# Design review: a 65-residue minibinder against a bacterial mRNA interferase

The target was an mRNA interferase from Bacteria, a type of enzyme that cuts messenger RNA; the chain modelled may be only one domain of it. The site posed a mixed chemical problem. Greasy target side chains (L36, L38, I40, I78, L109) lay among charged ones (K15, R79, D84, R85, K102, K106), and strand backbone was open to hydrogen bonding. A binder had to cover the first group without stranding the second. Everything said here about structure or binding was computed, and none of it has been tested at the bench.

Target sequence: MNTKDIYLVDLNPTKGAEINKARPCIIVSNDDVGVLPLKIVVPLIGYKEHHNKSWLVKIEPTKNTGLSKDSTADPMHIRSVSHDRILKKIGYIDDSTYLKLKDAIKVVLDLQYA

Starting binder sequence: SRSKFSDEELRQMAEQIVLFLDRMVGVPRSSFDSELLFEAVRDNITDDTPSIREVMESYRELRAQ

Modelled complex:
Amino acid sequence: MNTKDIYLVDLNPTKGAEINKARPCIIVSNDDVGVLPLKIVVPLIGYKEHHNKSWLVKIEPTKNTGLSKDSTADPMHIRSVSHDRILKKIGYIDDSTYLKLKDAIKVVLDLQYA
Amino acid sequence: SRSKFSDEELRQMAEQIVLFLDRMVGVPRSSFDSELLFEAVRDNITDDTPSIREVMESYRELRAQ
Repeated sequence: MNTKDIYLVDLNPTKGAEINKARPCIIVSNDDVGVLPLKIVVPLIGYKEHHNKSWLVKIEPTKNTGLSKDSTADPMHIRSVSHDRILKKIGYIDDSTYLKLKDAIKVVLDLQYA
Repeated sequence: SRSKFSDEELRQMAEQIVLFLDRMVGVPRSSFDSELLFEAVRDNITDDTPSIREVMESYRELRAQ
């Protein structure tokens, strides 16, 4: 699994939750060799018009993203997850969307003024 | 409930966050206090993996002391 990929991820507090409670997430970390099997992800939620904020990123349903509807990437919920929670590849985002997501992550983590 | 992870595992999580921030946004690894980031991870660990945003908020609070 690679940076910019979209996967179904089990975000429940305990591992092994039902797959219909999993949600699409964008992988934003690179693979780390010889470290804990963890990925850093940004979850997607359903798009709403009030999601027009500088720290939220719209992800469209395309052949590449594999999504069925307009979605919002929400970096406010950026988290590290165990590889065991990453279930099924859905698609991927392009570089221009990834750049927007990087900027949104900087805003949420208060890093844009470094 | 918070003892699922050893101190070594928590330090590895902190290191992964540092590597992520270096690769994602170009924040140099040397700009982080590794012990304070470890404490921030430990303070925010639950039965599951930590929220990166909460870790970074805690880290900044520790750094400002």

The starting binder met the target with helix 1, with helix 3, and with the loop before helix 3. Each variant below was compared with the parent sequence, meaning the best design up to that point.

## 1. Variant M56->L

Binder residue M56, on helix 3, made only slight contact with target L109. The substitution exchanged one hydrophobic side chain for another. Predicted binding strength for the M56->L variant seemed higher than for the parent sequence, so it became the new parent. L56 now sat firmly against L109, and the backbone of binder P50 paired with that of target S80, although R60 lost its salt bridge with D110. Leucine's compact, branched shape probably suited this greasy contact better.

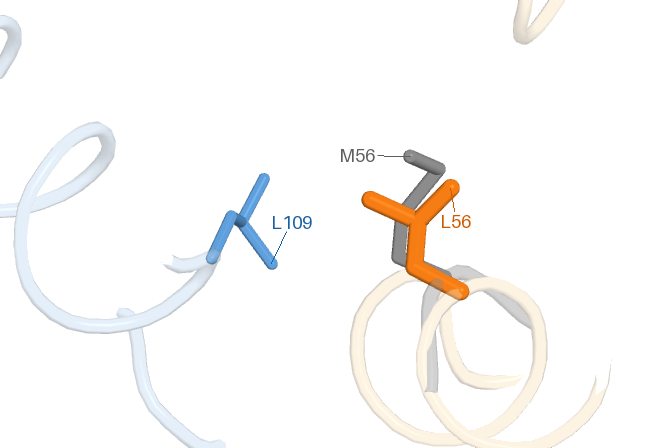
M56->L beside target L109, with the old side chain in gray, the new one in orange and the target in blue. Each close-up shows one of several predicted models, with close polar atoms joined by dashes; a bond that most other predictions lack is treated as absent in the text.

## 2. Variant M13->A

M13, on helix 1, rested against target L38. The substitution cut it back to a small methyl group. With M13->A, the predicted affinity of the binder for the target stayed where it was, and the parent was kept. A13 still met L38, and binder F5 moved in against P37 and L38. That new aromatic contact may have made up for the lost bulk.

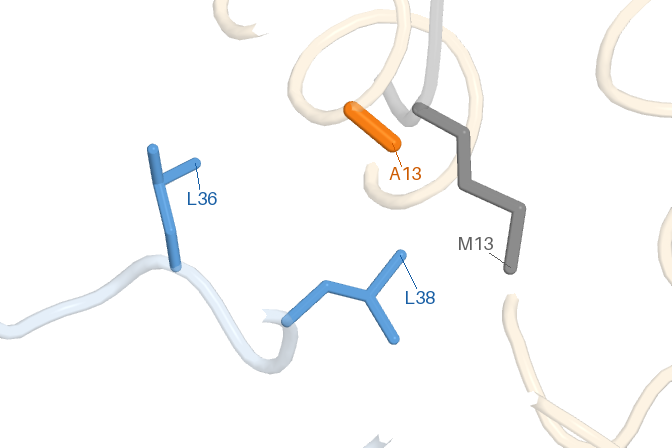
M13->A near target L36 and L38.

## 3. Variant Q16->F

Q16, also on helix 1, lay against L38 and hydrogen-bonded to its backbone. Phenylalanine offered a large hydrophobic surface but no side-chain hydrogen bond. Relative to the parent sequence, Q16->F made the modelled interaction weaker, and it was not carried forward. F16 reached S29, V33, L38, K39 and I40, yet the backbone pairing between P50 and S80 disappeared. The lost hydrogen bonds may have outweighed the added contact.

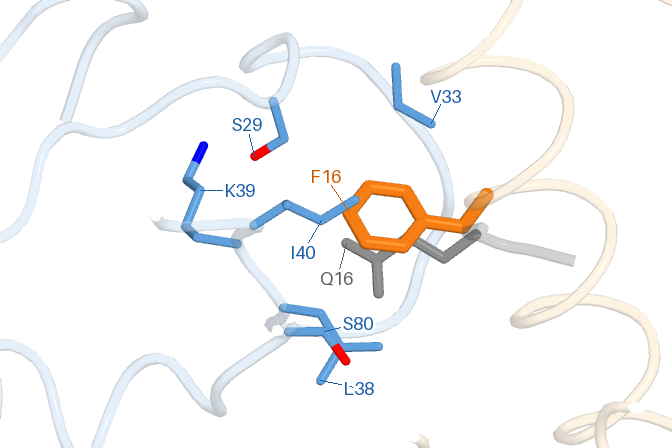
Q16->F among target S29, V33, L38, K39, I40 and S80.

## 4. Variant E9->Q with V25->L

Two helix 1 residues changed together. E9 made a faint contact with L36, while V25 lay against K106 and L111. The substitutions removed a negative charge at 9 and lengthened a hydrophobic side chain at 25. With both introduced, the complex was predicted to be tighter, and the pair was carried forward. Q9 touched L36 as lightly as before; L25 met I105 and K106; and the unchanged Q16 gained contact with I40 and a hydrogen bond to S80. Leucine's extra hydrophobic surface may have helped, but the two effects were never separated.

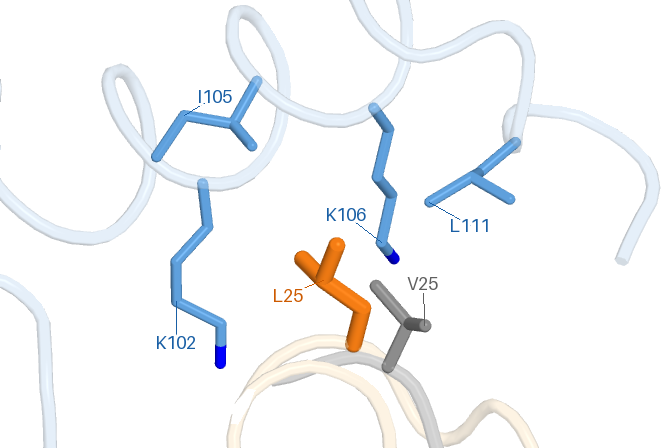
V25->L near target K102, I105, K106 and L111.

## 5. Variant P50->F

P50, in the loop before helix 3, touched S80 and shared a backbone-to-backbone hydrogen bond with it. The substitution put a large aromatic side chain there. The sequence containing P50->F was predicted to bind the target more tightly, and it became the parent. F50 kept both contacts with S80. Elsewhere, M13 met L36, T46 met P13, and R23 hydrogen-bonded to the backbone of D32. The contacts at position 50 itself do not explain the gain, though a larger hydrophobic group may have shielded more of the interface.

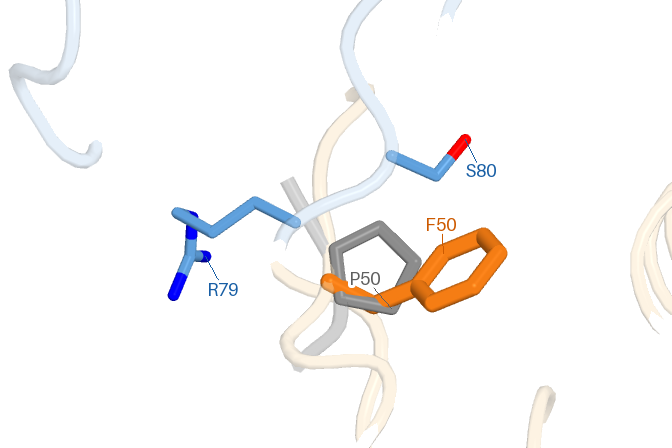
P50->F beside target R79 and S80.

## 6. Variant F20->Y

F20, on helix 1, filled a pocket lined by V28, S29, I40 and I78. Tyrosine kept the ring and added a hydroxyl. With F20->Y, the binder was expected to bind just as tightly, so the parent stayed. Y20 held V28, S29 and I40 but lost I78, and M24 lost Y98. Keeping the aromatic ring probably preserved most of the useful contact, while the hydroxyl found no hydrogen bond on the target.

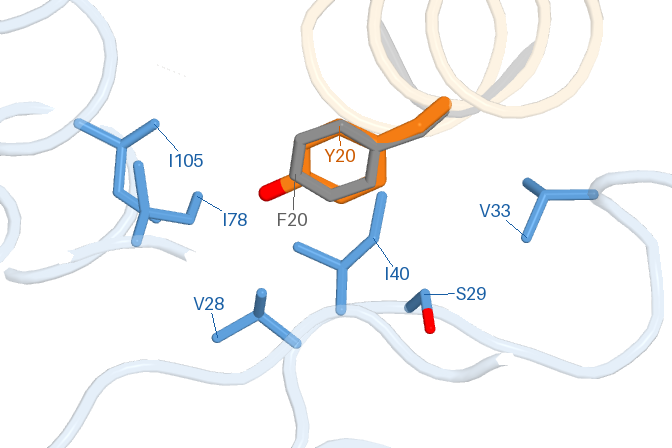
F20->Y among target V28, S29, V33, I40, I78 and I105.

## 7. Variant D48->N with L56->A

D48, in the loop, formed salt bridges with K15 and R85 and a hydrogen bond with S82; L56, on helix 3, lay against L109. One substitution removed a charge and the other removed hydrophobic bulk. Predicted binding strength for the D48->N and L56->A variant seemed lower than for the parent sequence, which was retained. N48 hydrogen-bonded to D84 and R85 and paired with S82 through its backbone, while A56 left L109 for Y113. Lost charge pairing and lost bulk are both plausible causes, and the pair does not separate them.

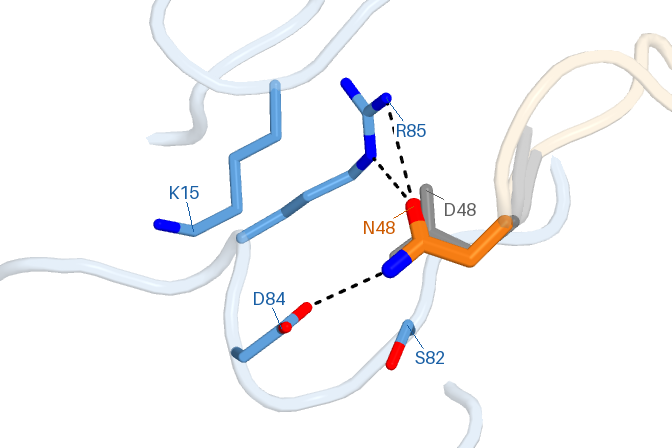
D48->N near target K15, S82, D84 and R85.

## 8. Variant Q16->F with M24->V

Q16 now touched V33, L38 and I40 and hydrogen-bonded to S80. M24, further along helix 1, met Y98 and made a backbone hydrogen bond to K102. The substitutions placed phenylalanine at 16 again, this time alongside a shorter, branched side chain at 24. With both, the predicted affinity of the binder for the target rose, and both were carried forward. F16 spread over S29, V33, L38, K39 and I40; V24 met N30 and K102; and V27 reached A114. Aromatic coverage may have contributed, but Q16->F had looked unfavorable in an earlier parent, so its value appears to depend on its surroundings.

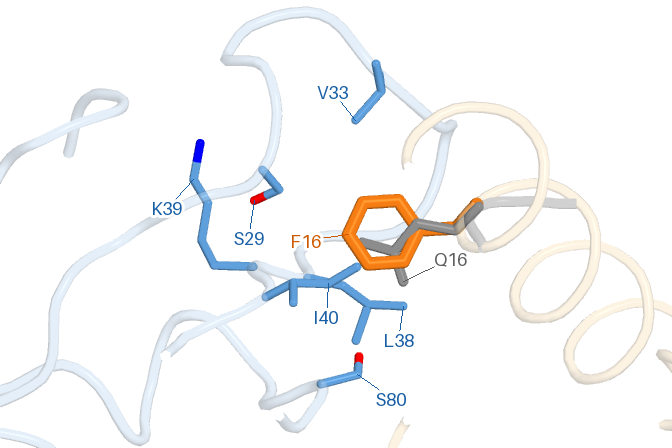
Q16->F among target S29, V33, L38, K39, I40 and S80.

## 9. Variant F20->I with R53->H

F20 still occupied its pocket of V28, S29, I40 and I78. R53, on helix 3, hydrogen-bonded to the backbone of M76 and lay against M76 and L109. The substitutions replaced an aromatic ring with a smaller aliphatic group, and arginine with histidine. Relative to the parent sequence, the pair made the modelled interaction weaker, and the parent stayed. I20 lost V28 and I78 while gaining V33; H53 kept its packing but lost the hydrogen bond. Either loss could have contributed.

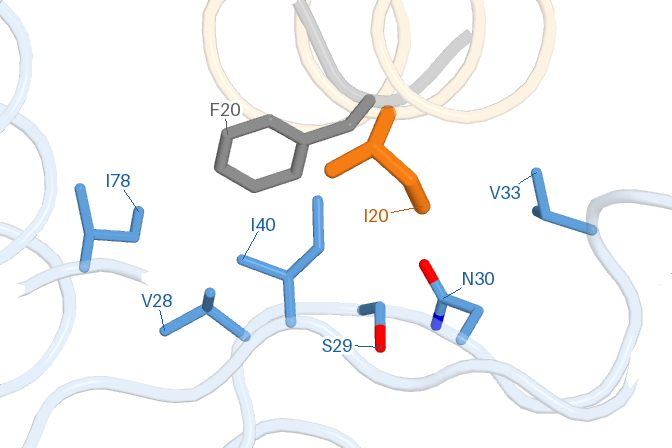
F20->I among target V28, S29, N30, V33, I40 and I78.

## 10. Variant D48->S

D48 formed a salt bridge with R85 and a hydrogen bond with S82, though it also sat near the like-charged D84. Serine kept the polarity without the charge. When D48->S was introduced, the complex was predicted to be weaker, and the parent was retained. S48 hydrogen-bonded to S82 through both side chain and backbone, but the salt bridge was gone. Losing the negative charge opposite R85 probably cost more than moving away from D84 returned.

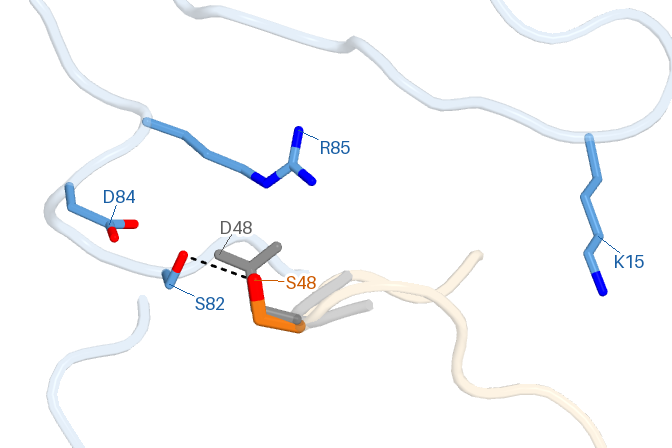
D48->S near target K15, S82, D84 and R85.

## 11. Variant I52->R

I52, on helix 3, lay against I40, I78, R79 and L109, and its backbone paired with that of I78. The substitution introduced a long, positively charged side chain. The sequence containing I52->R was predicted to bind the target far more loosely, and it was dropped. R52 kept the backbone pairing and added a hydrogen bond to S80, but it lost L109, and F16 lost S29, L38 and K39. A positive charge among hydrophobic residues and beside R79 was probably poorly accommodated.

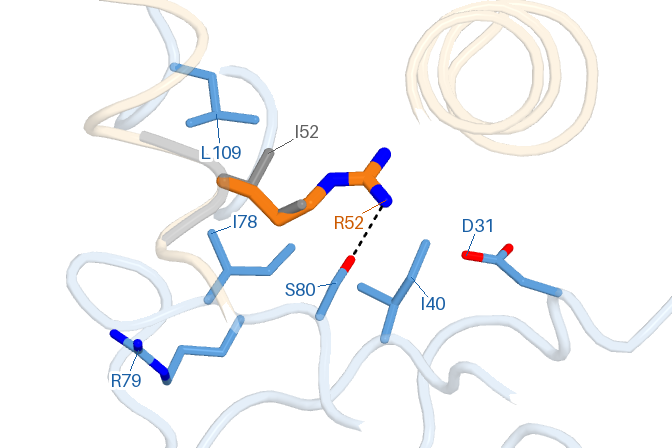
I52->R among target D31, I40, I78, R79, S80 and L109.

## 12. Variant R23->K with L56->I

R23, on helix 1, made light contact with N30, D32 and V33; L56 lay against L109. Both substitutions were conservative, one keeping positive charge and the other hydrophobicity. With R23->K and L56->I, the binder was expected to bind just as tightly, and the parent stayed. K23 grazed only N30, and I56 met L109 more lightly. The retained chemistry may explain the small effect.

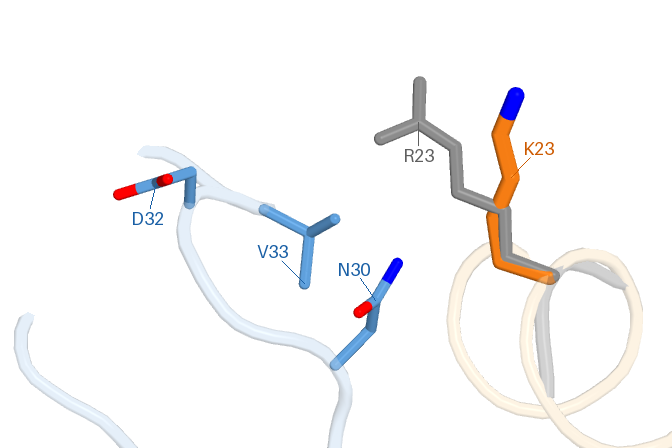
R23->K near target N30, D32 and V33.

## 13. Variant T46->F

T46, in the loop, rested against P13. The substitution added a large aromatic ring. Predicted binding strength for the T46->F variant seemed level with that of the parent sequence, which was kept. F46 still met P13, while D47 lost T14 and T49 lost R85. Any benefit from the larger hydrophobic surface may have been offset by those losses.

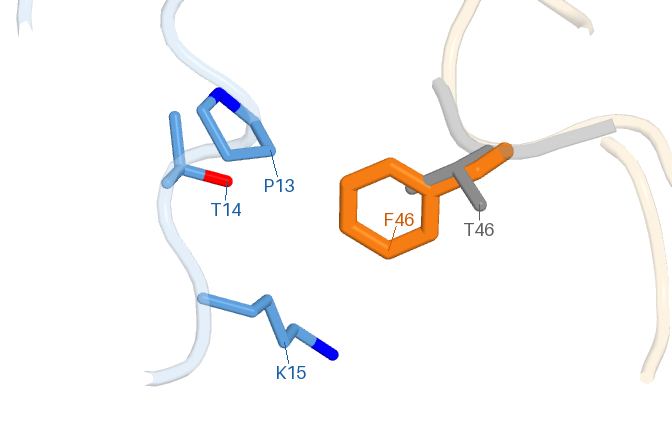
T46->F near target P13, T14 and K15.

## 14. Variant R23->E

R23 again made only light contact with N30, D32 and V33. Glutamate reversed its charge. With R23->E, the predicted affinity of the binder for the target stayed where it was, and the parent was kept. E23 formed a hydrogen bond with N30, a polar contact that may have offset the loss of arginine's weak ones.

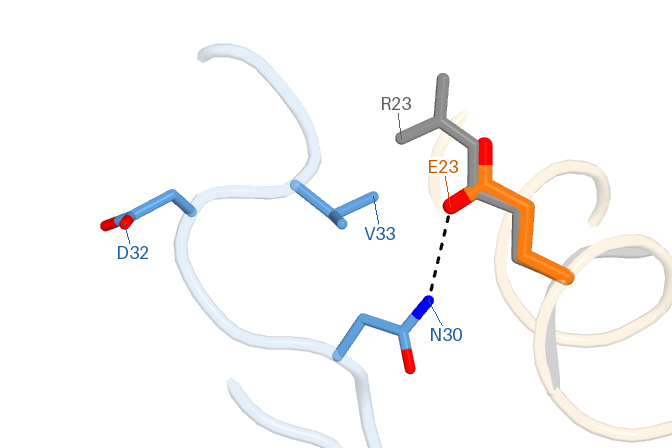
R23->E near target N30, D32 and V33.

## 15. Variant L19->N with F20->L

L19, on helix 1, lay against V33, beside F20 in its pocket of V28, S29, I40 and I78. The substitutions made position 19 polar and removed the ring at 20. Relative to the parent sequence, the pair made the modelled interaction much weaker, and it was rejected. N19 scarcely met V33, and L20 kept only I40. Less hydrophobic contact is the likely cause, though the shares of the two changes remain unknown.

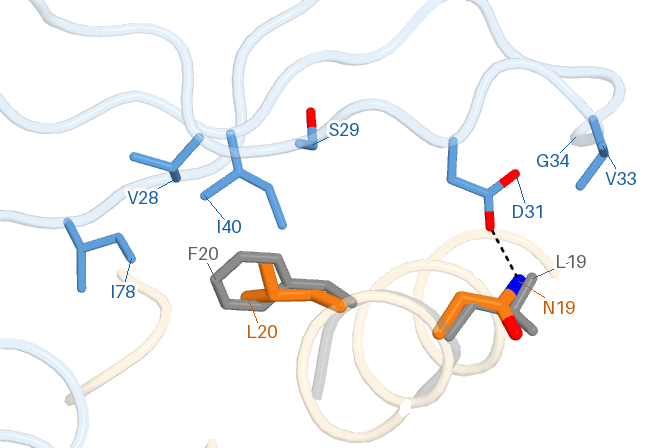
L19->N and F20->L among target V28, S29, D31, V33, G34, I40 and I78.

## 16. Variant D47->G

D47, in the loop, touched T14, hydrogen-bonded to the backbone of K15 and formed a salt bridge with R85. Glycine removed the side chain entirely. When D47->G was introduced, the complex was predicted to be no different, and the parent stayed. G47 had no lasting contact with the target, and T46 lost P13. The contacts alone would have suggested a loss; perhaps D48, still paired with R85, supplied enough negative charge.

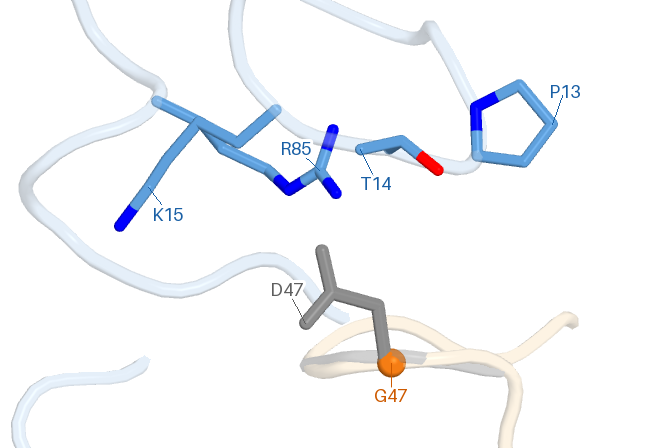
D47->G near target P13, T14, K15 and R85.

## 17. Variant L21->F

L21, on helix 1, brushed L109 and L111. The substitution enlarged it to an aromatic side chain. The sequence containing L21->F was predicted to bind the target with unchanged tightness, and the parent was kept. F21 met both leucines more fully, but V27 lost A114 and I52 lost L109. The hydrophobic gains and losses may have roughly cancelled.

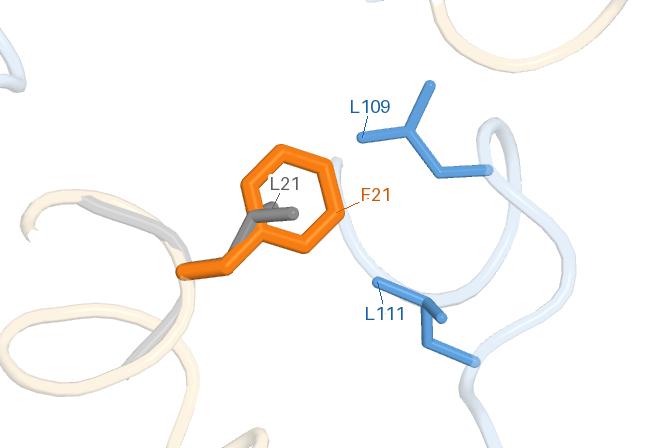
L21->F near target L109 and L111.

## 18. Variant D47->Y with T49->D

D47 held T14, K15 and R85 as before. T49, in the same loop, hydrogen-bonded to R79 and to the backbone of S80, and lay against V81 and R85. The substitutions put an aromatic residue at 47 and a negative charge at 49. With both, the binder was expected to bind less tightly, and the parent remained. Y47 kept only T14; D49 gained a salt bridge with R79 but lost its contacts with S80 and R85. Since D47->G had been neutral, losing D47's contacts does not readily explain the drop. The lost hydrogen bond at 49 may have mattered, but the pair leaves this open.

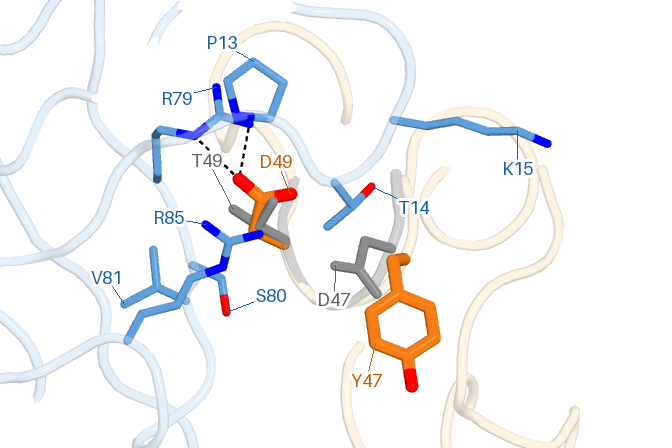
D47->Y and T49->D near target P13, T14, K15, R79, S80, V81 and R85.

## The final design

The best design overall was the variant 8 sequence, carrying E9->Q, Q16->F, M24->V, V25->L, P50->F and M56->L. It was predicted to bind far more tightly than the starting sequence, and its modelled interface was a confident one.

Final binder sequence: SRSKFSDEQLRQMAEFIVLFLDRVLGVPRSSFDSELLFEAVRDNITDDTFSIREVLESYRELRAQ

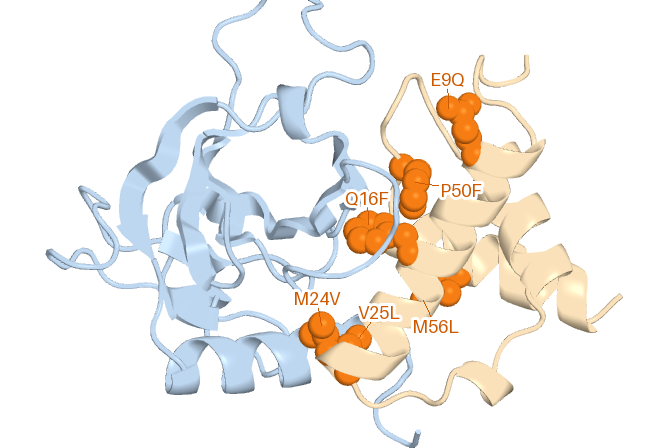
The whole final complex, with the target in pale blue, the binder in pale orange and the side chains changed from the start as orange spheres.

## What this target wants from a binder

The predictions favor a hydrophobic core with a negative charge at its edge. Position 52 carried the clearest demand: isoleucine against I40, I78 and L109, with arginine strongly disfavored. Position 56 favored leucine over methionine against L109; isoleucine appeared tolerable, while alanine occurred only in a weaker pair.

At position 20, the predictions favor an aromatic residue facing V28, S29 and I40. Tyrosine matched phenylalanine, whereas isoleucine and leucine appeared only in weaker pairs, so the case against them is suggestive. Leucine at 19 is a sensible choice against V33, with the same reservation. Phenylalanine at 16 is best judged in context, having lost in one parent and won alongside M24->V in another. Leucine at 25 also came with a second change, so its own contribution is unproven.

In the loop, the predictions favor aspartate at 48 opposite R85, since serine alone weakened the complex, and phenylalanine over proline at 50. Threonine at 49 and arginine at 53 are prudent to keep for their hydrogen bonds to the target backbone, though neither was tested alone. Positions 13, 21, 23, 46 and 47 tolerated the single changes tried, which makes them reasonable places to adjust other properties. The main things to avoid are positive charge in the hydrophobic center and loss of the negative charge facing R85.